User: A glutamate on one helix of my target, a YunC family protein from Desulfonatronospira sp., meets both CDR1 and CDR2 of a nanobody.

Target: MEECGQVIIDGKTYRYVDFPTPRTKLLVIRGGKGILGCGYFNMSVAEKIDEALAIVRGVQSVEDMLEAEVRKVSPAARELGVTPGMTGRQAMQLMA

Starting nanobody: QVQLVESGGGLVQAGGSLRLSCAVSGRTDSLSKDGWFRQAPGKEREFVAGINIKSEVLYVADSAKGRFTISRDNAKNSVYLQMDSLKPEDTALYYCAARLKSSTSTSLRESGFDYWGQGTQVTVSS

This is the structural model for those sequences.
């Protein structure tokens, strides 16, 4: 139950997954147009399937993801205006 | 150093609404997150909803989706749980909880919170 649920960010509702692994966490926030993922996500896969994906690293919570710097952006996410260097929160607004 | 006092519980018919309040006092600037938990007889205490104080990000458990809304009045240091469309299975003791800024926990389980109120009873009848 606590491994997934709803998170409300800037008045919009998103589904999230916060799945503990033995060493860290698998984290993702699902927008309507794309996803904000942790460092486990594979950018090559996102490119192949035309998924809008933004990757943040060094994160242990949804809050961390929203404050972290986007490090990688798939071509589909770039078309939505997502760029490296923006915050995860900014990327989520563009992929909402 | 932080005290939490819940109020607003009571008896309500199914389909009804209740608004729970939590007055937070003491070193409130040391807190990063407030939450609501509940515990029905014979069950573990479960997360219902939470709010990150700085970012205002809200968390809602699947069991409360679309029915319960958490909010915070930062001026009053008060946390609210608006409960709509209540069902008999919502009957429980409802707890307000808070997490310290210094905590390293990221869990929404009971162990992720540092301060607790005494609870307020919510009873939903048919």
């Amino acid at each position: 139950m606590e491994e997934c649920g709803q998170v409300i960010i800037d008045g919009k509702t998103y589904r999230y997954v916060d799945f503990p692994t033995p060493r860290t966490k698998l984290l993702v926030i699902r927008g309507g147009k794309g996803i904000l993922g942790c460092g486990y996500f594979n950018m090559s896969v996102a490119e192949k399937i035309d998924e809008a994906l933004a990757i943040v690293r060094g994160v242990q919570s949804v809050e961390d993801m929203l404050e972290a710097e986007v490090r990688k952006v798939s071509p589909a996410a770039r078309e939505l205006g997502v760029t490296p260097g923006m915050t995860g929160r900014q990327a989520m607004q563009l992929m909402a | 150093q932080v005290q939490l006092v819940e109020s607003g519980g009571g008896l309500v018919q199914a389909g009804g609404s209740l608004r729970l309040s939590c007055a937070v006092s003491g070193r409130t600037d040391s807190l990063s997150k407030d939450g609501w938990f509940r515990q029905a007889p014979g069950k573990e205490r479960e997360f219902v909803a939470g709010i990150n104080i700085k970012s205002e990000v809200l968390y809602v458990a699947d069991s409360a989706k679309g029915r319960f809304t958490i909010s915070r009045d930062n001026a009053k240091n008060s946390v609210y749980l608006q409960m709509d469309s209540l069902k008999p299975e919502d009957t429980a003791l409802y707890y307000c909880a808070a997490r310290l800024k210094s905590s390293t926990s990221t869990s929404l389980r009971e162990s992720g919170f540092d301060y607790w109120g005494q609870g307020t009873q919510v009873t939903v009848s048919s």

How do they fit together?

Expert: All structures and binding effects here are computed, not measured. Numbering runs sequentially along each chain, without an antibody scheme.

That glutamate, Glu63, forms a salt bridge with binder Lys33 and hydrogen bonds with binder Asn52 and Tyr59. Tyr59 also lies against target Val7, Tyr16 and Val62. Binder Leu58 and Val60 pair backbone to backbone with a target strand at Ile8 and Gln6.

User: What does N52H/Y59H do?

Expert: Predicted binding is far weaker. Both substitutions replace CDR2 partners of target Glu63, and no reliable pose emerges. The histidines may reproduce those bonds poorly, but their effects cannot be separated.

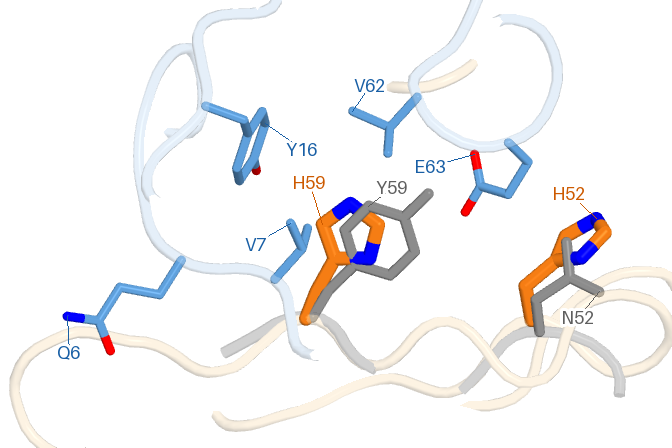
N52H/Y59H, with old side chains gray, new ones orange, and target residues including Tyr16 and Glu63 blue. Dashes in these pictures mark polar contacts in a single prediction; some don't hold up in repeat predictions, and the text doesn't count them.

User: And S55N/L58E/T106A?

Expert: This variant is far inferior to the start by the score, and its placement is uncertain. Alanine cannot keep the hydrogen bond from CDR3's Thr106 to target Lys25, and glutamate may suit nonpolar target Ile8 less than leucine does.

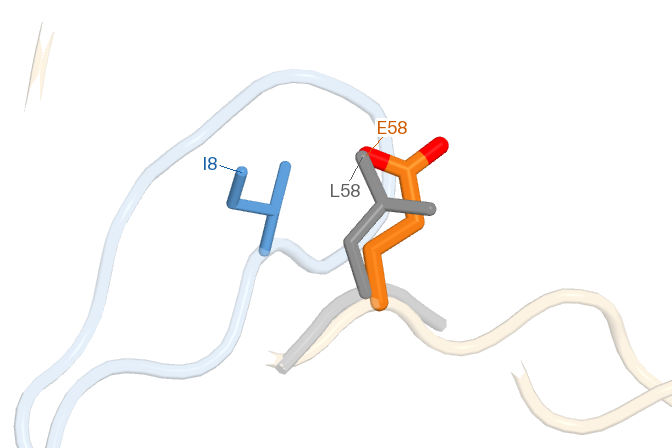
L58E beside target Ile8.

User: What about S55D/Y59F/L108E?

Expert: The modelled interaction gets much weaker, with no dependable pose. Binder Ser55 originally makes a backbone hydrogen bond to target Arg89, and Leu108 grazes target Tyr16. Adding negative charges near an acidic surface may be the problem.

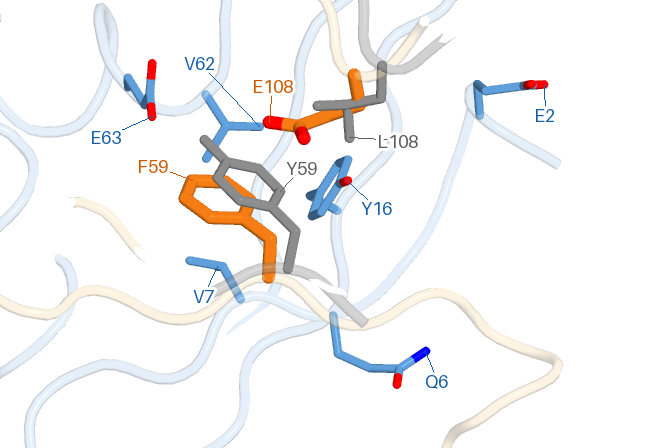
Y59F and L108E near target Glu2, Tyr16 and Glu63.

User: How does N52K/L58V/T106F fare?

Expert: It is predicted to bind much more weakly than the start. There is no trustworthy structure to interpret, though larger side chains replace the small polar partners of target Glu63 and Lys25.

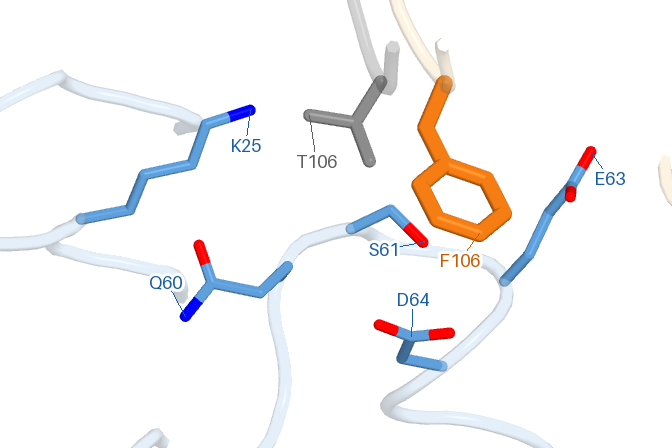
T106F near target Lys25, Gln60 and Ser61.

User: What happens with K33Q/Y59F?

Expert: Predicted binding is stronger, making this the running best. Binder Gln33 only brushes target Glu63, losing the salt bridge, while Phe59 keeps the ring's packing without its hydrogen bond. These losses don't explain the gain, but suggest neither bond is essential here.

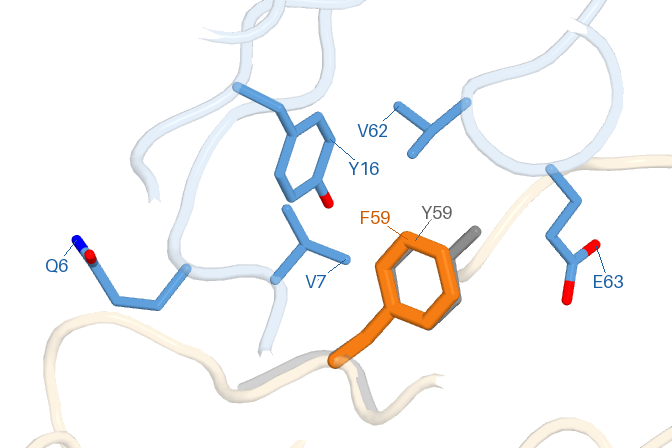
Y59F among target Val7, Tyr16, Val62 and Glu63.

User: And adding V57I/L58K?

Expert: The modelled interaction gets weaker. These CDR2 positions still touch target Leu66 and Ile8, respectively. Nearby, binder Ser55 trades its bond to target Arg89 for one to Glu63, possibly a poor exchange.

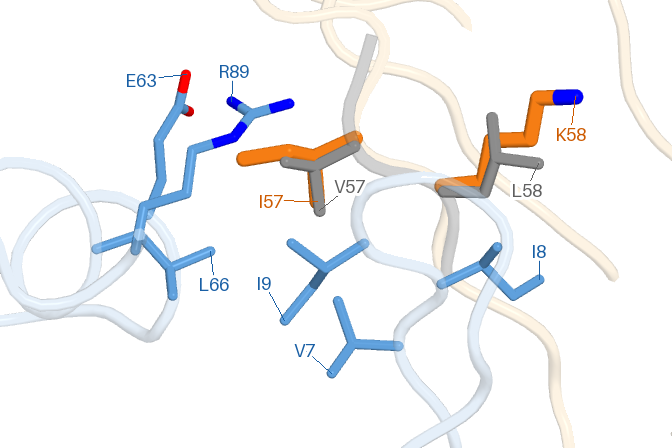
V57I/L58K near target Ile8, Leu66 and Arg89.

User: What does L58F/F59Y/R109N give?

Expert: Far weaker predicted binding. In CDR3, Arg109 touches target Met1 and bonds to the Glu2 backbone, whereas asparagine finds no lasting partner. Phe58 keeps the strand pairing, but Tyr59 leaves target Glu63, and other CDR2 contacts with target Glu63, Leu66 and Arg89 disappear.

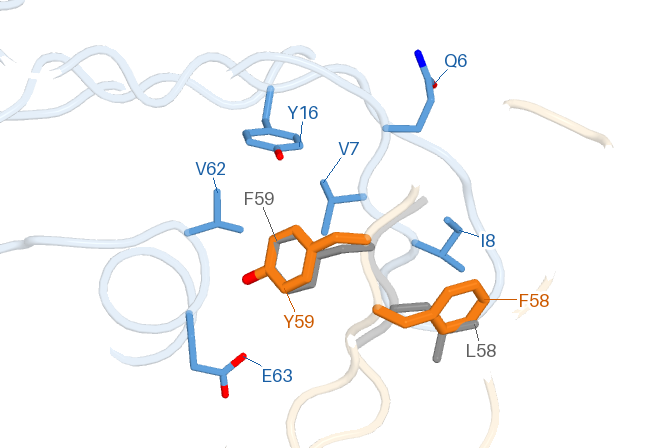
L58F and F59Y near target Ile8, Tyr16 and Glu63.

User: How about S55I/F59Y?

Expert: Predicted binding is about unchanged, so neither substitution is kept. Binder Ile55 rests against target Glu63 and Glu67, Tyr59 bonds to the former, and Lys54 forms a salt bridge with the latter. Lost contacts with target Arg89, Leu66, Gln60 and Ser61 may offset such gains.

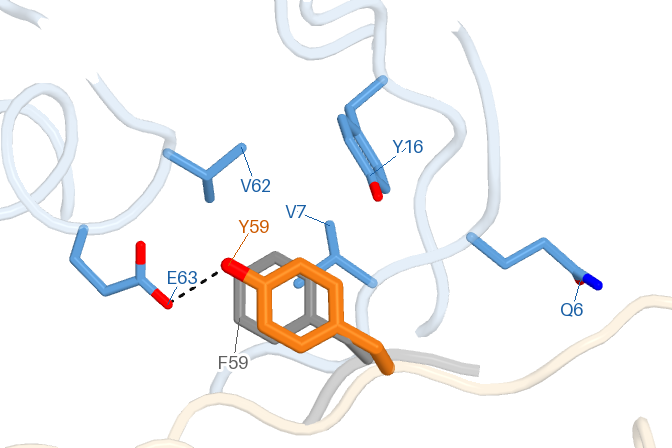
F59Y beside target Val7, Tyr16 and Glu63.

User: And F59Y/S107R/R109Y?

Expert: By the score, it is far inferior to the running best. Binder Ser107's hydrogen bond to target Glu3 gives way to an arginine near target Lys25, where like charges may repel. Tyr109 loses the bond to target Glu2, and Tyr59 loses contact with target Glu63.

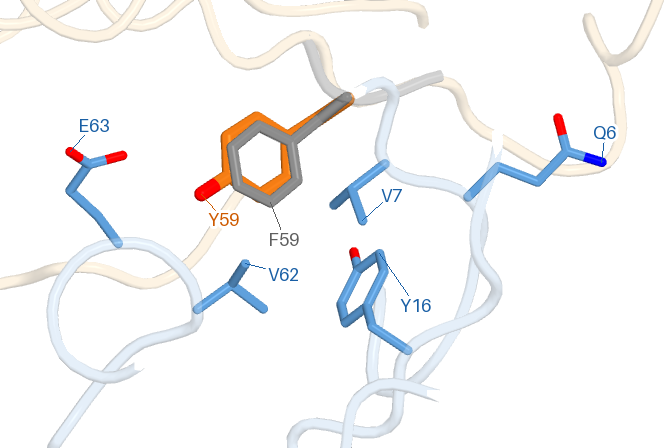
F59Y with target Val7, Tyr16 and Val62.

User: What about L58V/L108H/R109W?

Expert: This variant is predicted to bind more weakly. Binder Val58 preserves the strand pairing, His108 adds a hydrogen bond to target Tyr16, and Trp109 lies against target Met1 and Glu3, bonding to Glu3 instead of Glu2. The contacts offer no clear explanation.

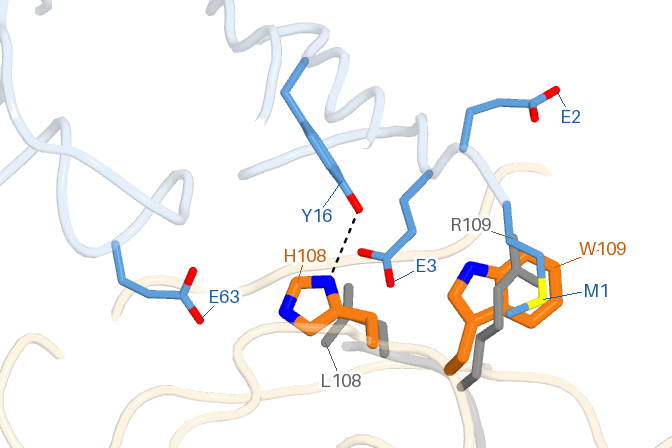
L108H and R109W near target Met1, Glu3 and Tyr16.

User: How does V57T/F59Q/L108I do?

Expert: The modelled interaction gets far weaker, and the pose becomes uncertain. Polar side chains replace those facing target Leu66, Val7 and Val62, plausibly costing hydrophobic packing, though L108I may contribute.

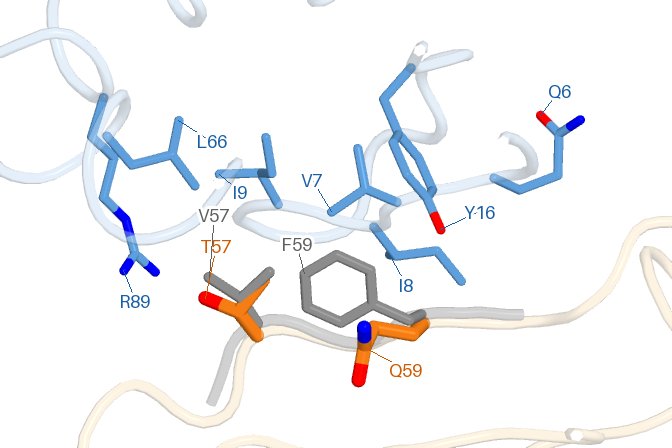
V57T and F59Q laid onto the earlier design's pose, near target Val7, Tyr16 and Leu66.

User: What about S55I/V57I/F59Y?

Expert: It is predicted to bind more tightly and becomes the running best. Binder Ile57 reaches target Val7 and Ile9 as well as Leu66. Ile55 lies along the helix while keeping the backbone bond to target Arg89. Tyr59 bonds to target Glu63 and Lys54 pairs with target Glu67, although CDR3 loses hydrogen bonds to target Glu2 and Glu3.

Only V57I distinguishes this from S55I/F59Y, so it helps in this setting, probably by filling nonpolar space. Its benefit seems to depend on its neighbours, given V57I/L58K.

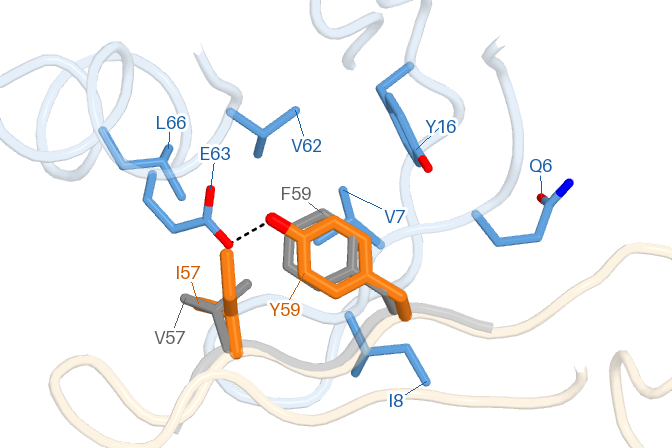
V57I and F59Y among target Val7, Tyr16, Glu63 and Leu66.

User: And adding D34N/L58K?

Expert: The score stays about level, and the running best stands. Binder position 34, in CDR1, has no stable target contact either way. Lys58 keeps leucine's packing and backbone bond with target Ile8, a bond that needs no particular side chain.

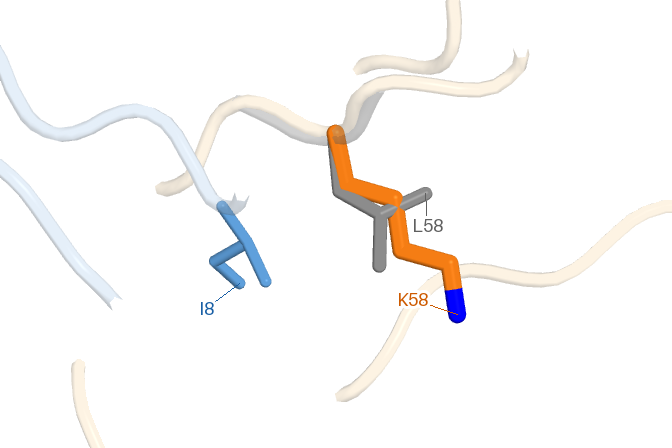
L58K beside target Ile8.

User: What does N52K/I57F/R109N do?

Expert: Predicted binding is much weaker, with no convincing pose. The variant replaces binder Asn52, bonded to target Glu63, and Arg109, now paired with target Glu3. Phenylalanine may also be too bulky for Ile57's space.

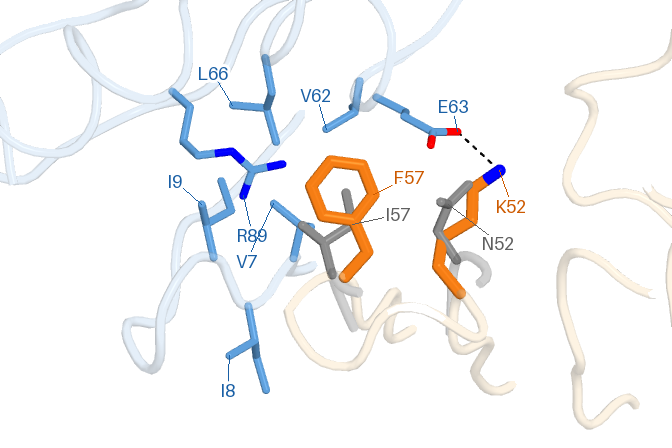
N52K and I57F near target Ile9, Glu63 and Leu66.

User: How about L58K/S105N/R109G?

Expert: This variant is superior by the score and becomes the running best. Binder Lys58 holds target Ile8 as before, Asn105 makes no steady contact, and Gly109 gives up contacts with target Met1 and Glu3, merely grazing Glu2. Binder Ile57, Thr106 and Leu108 gain packing against target Glu63, Gln60 and Tyr16, respectively. Glycine may let CDR3 settle closer, but no substitution is isolated.

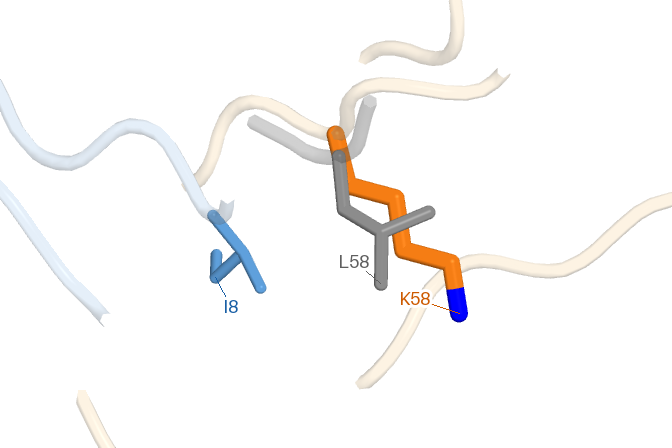
L58K next to target Ile8.

User: And K54L/L108I?

Expert: The modelled interaction gets far weaker, leaving the placement unclear. Leucine cannot form binder Lys54's salt bridge with target Glu67, and isoleucine's different branching may fit target Tyr16 poorly. Either could matter.

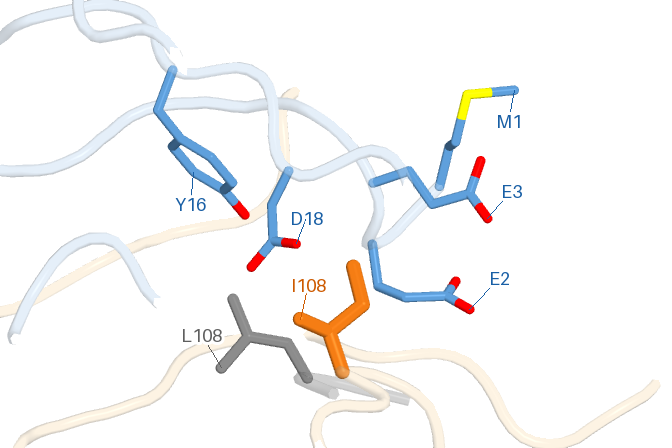
L108I laid onto the earlier design's pose, near target Glu3, Tyr16 and Asp18.

User: What happens with D34N/I53V/E56G?

Expert: It is predicted to bind far more weakly. None of these positions steadily contacts the target before or after, yet binder Ile55 loses target Glu67 and Arg89, and Thr106 loses packing against target Gln60. The replaced residues may support the loops' shape.

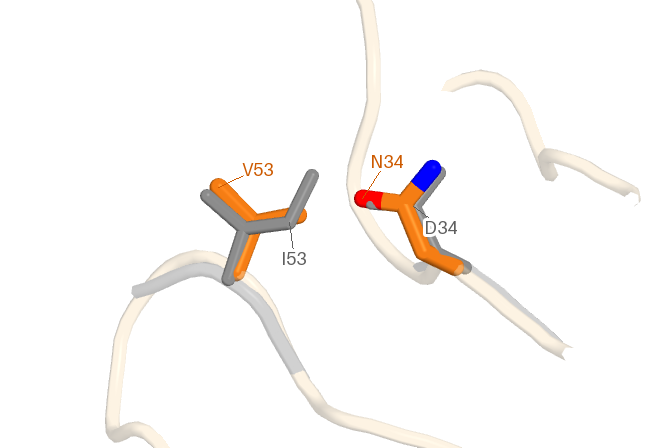
D34N and I53V, with no target residue close enough to draw.

User: Which design is best overall?

Expert: The one carrying K33Q/S55I/V57I/L58K/S105N/R109G, with Tyr59 restored. Its predicted binding is far stronger than the starting design's, and its interface is modelled with confidence.

Sequence: QVQLVESGGGLVQAGGSLRLSCAVSGRTDSLSQDGWFRQAPGKEREFVAGINIKIEIKYVADSAKGRFTISRDNAKNSVYLQMDSLKPEDTALYYCAARLKSSTNTSLGESGFDYWGQGTQVTVSS

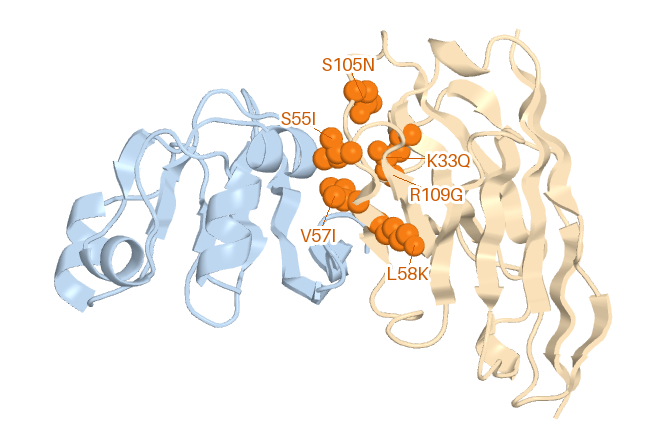
The whole final complex, target pale blue and binder pale orange, with side chains that differ from the start as orange spheres.

User: What does this target want from a binder?

Expert: The predictions favor an interface led by CDR2. That means tyrosine or phenylalanine at binder position 59 against target Val7, Tyr16 and Val62, with isoleucines together at 55 and 57 covering the helix and adjacent strand. Binder positions 58 and 60 supply backbone pairing, and leucine or lysine can serve at 58.

Around that core, they favor binder Asn52 beside target Glu63, and salt bridges from binder Lys54 and Asp62 to target Glu67 and Arg15. In CDR3, they favor small, polar Thr106 by target Lys25 and Gln60, and Leu108 against target Tyr16.

They disfavor variants with histidine or glutamine at 59, larger residues at 52, added acids at the interface, arginine near target Lys25, or trimmed side chains at 53 and 56. Each of those warnings rests on substitutions made in combination.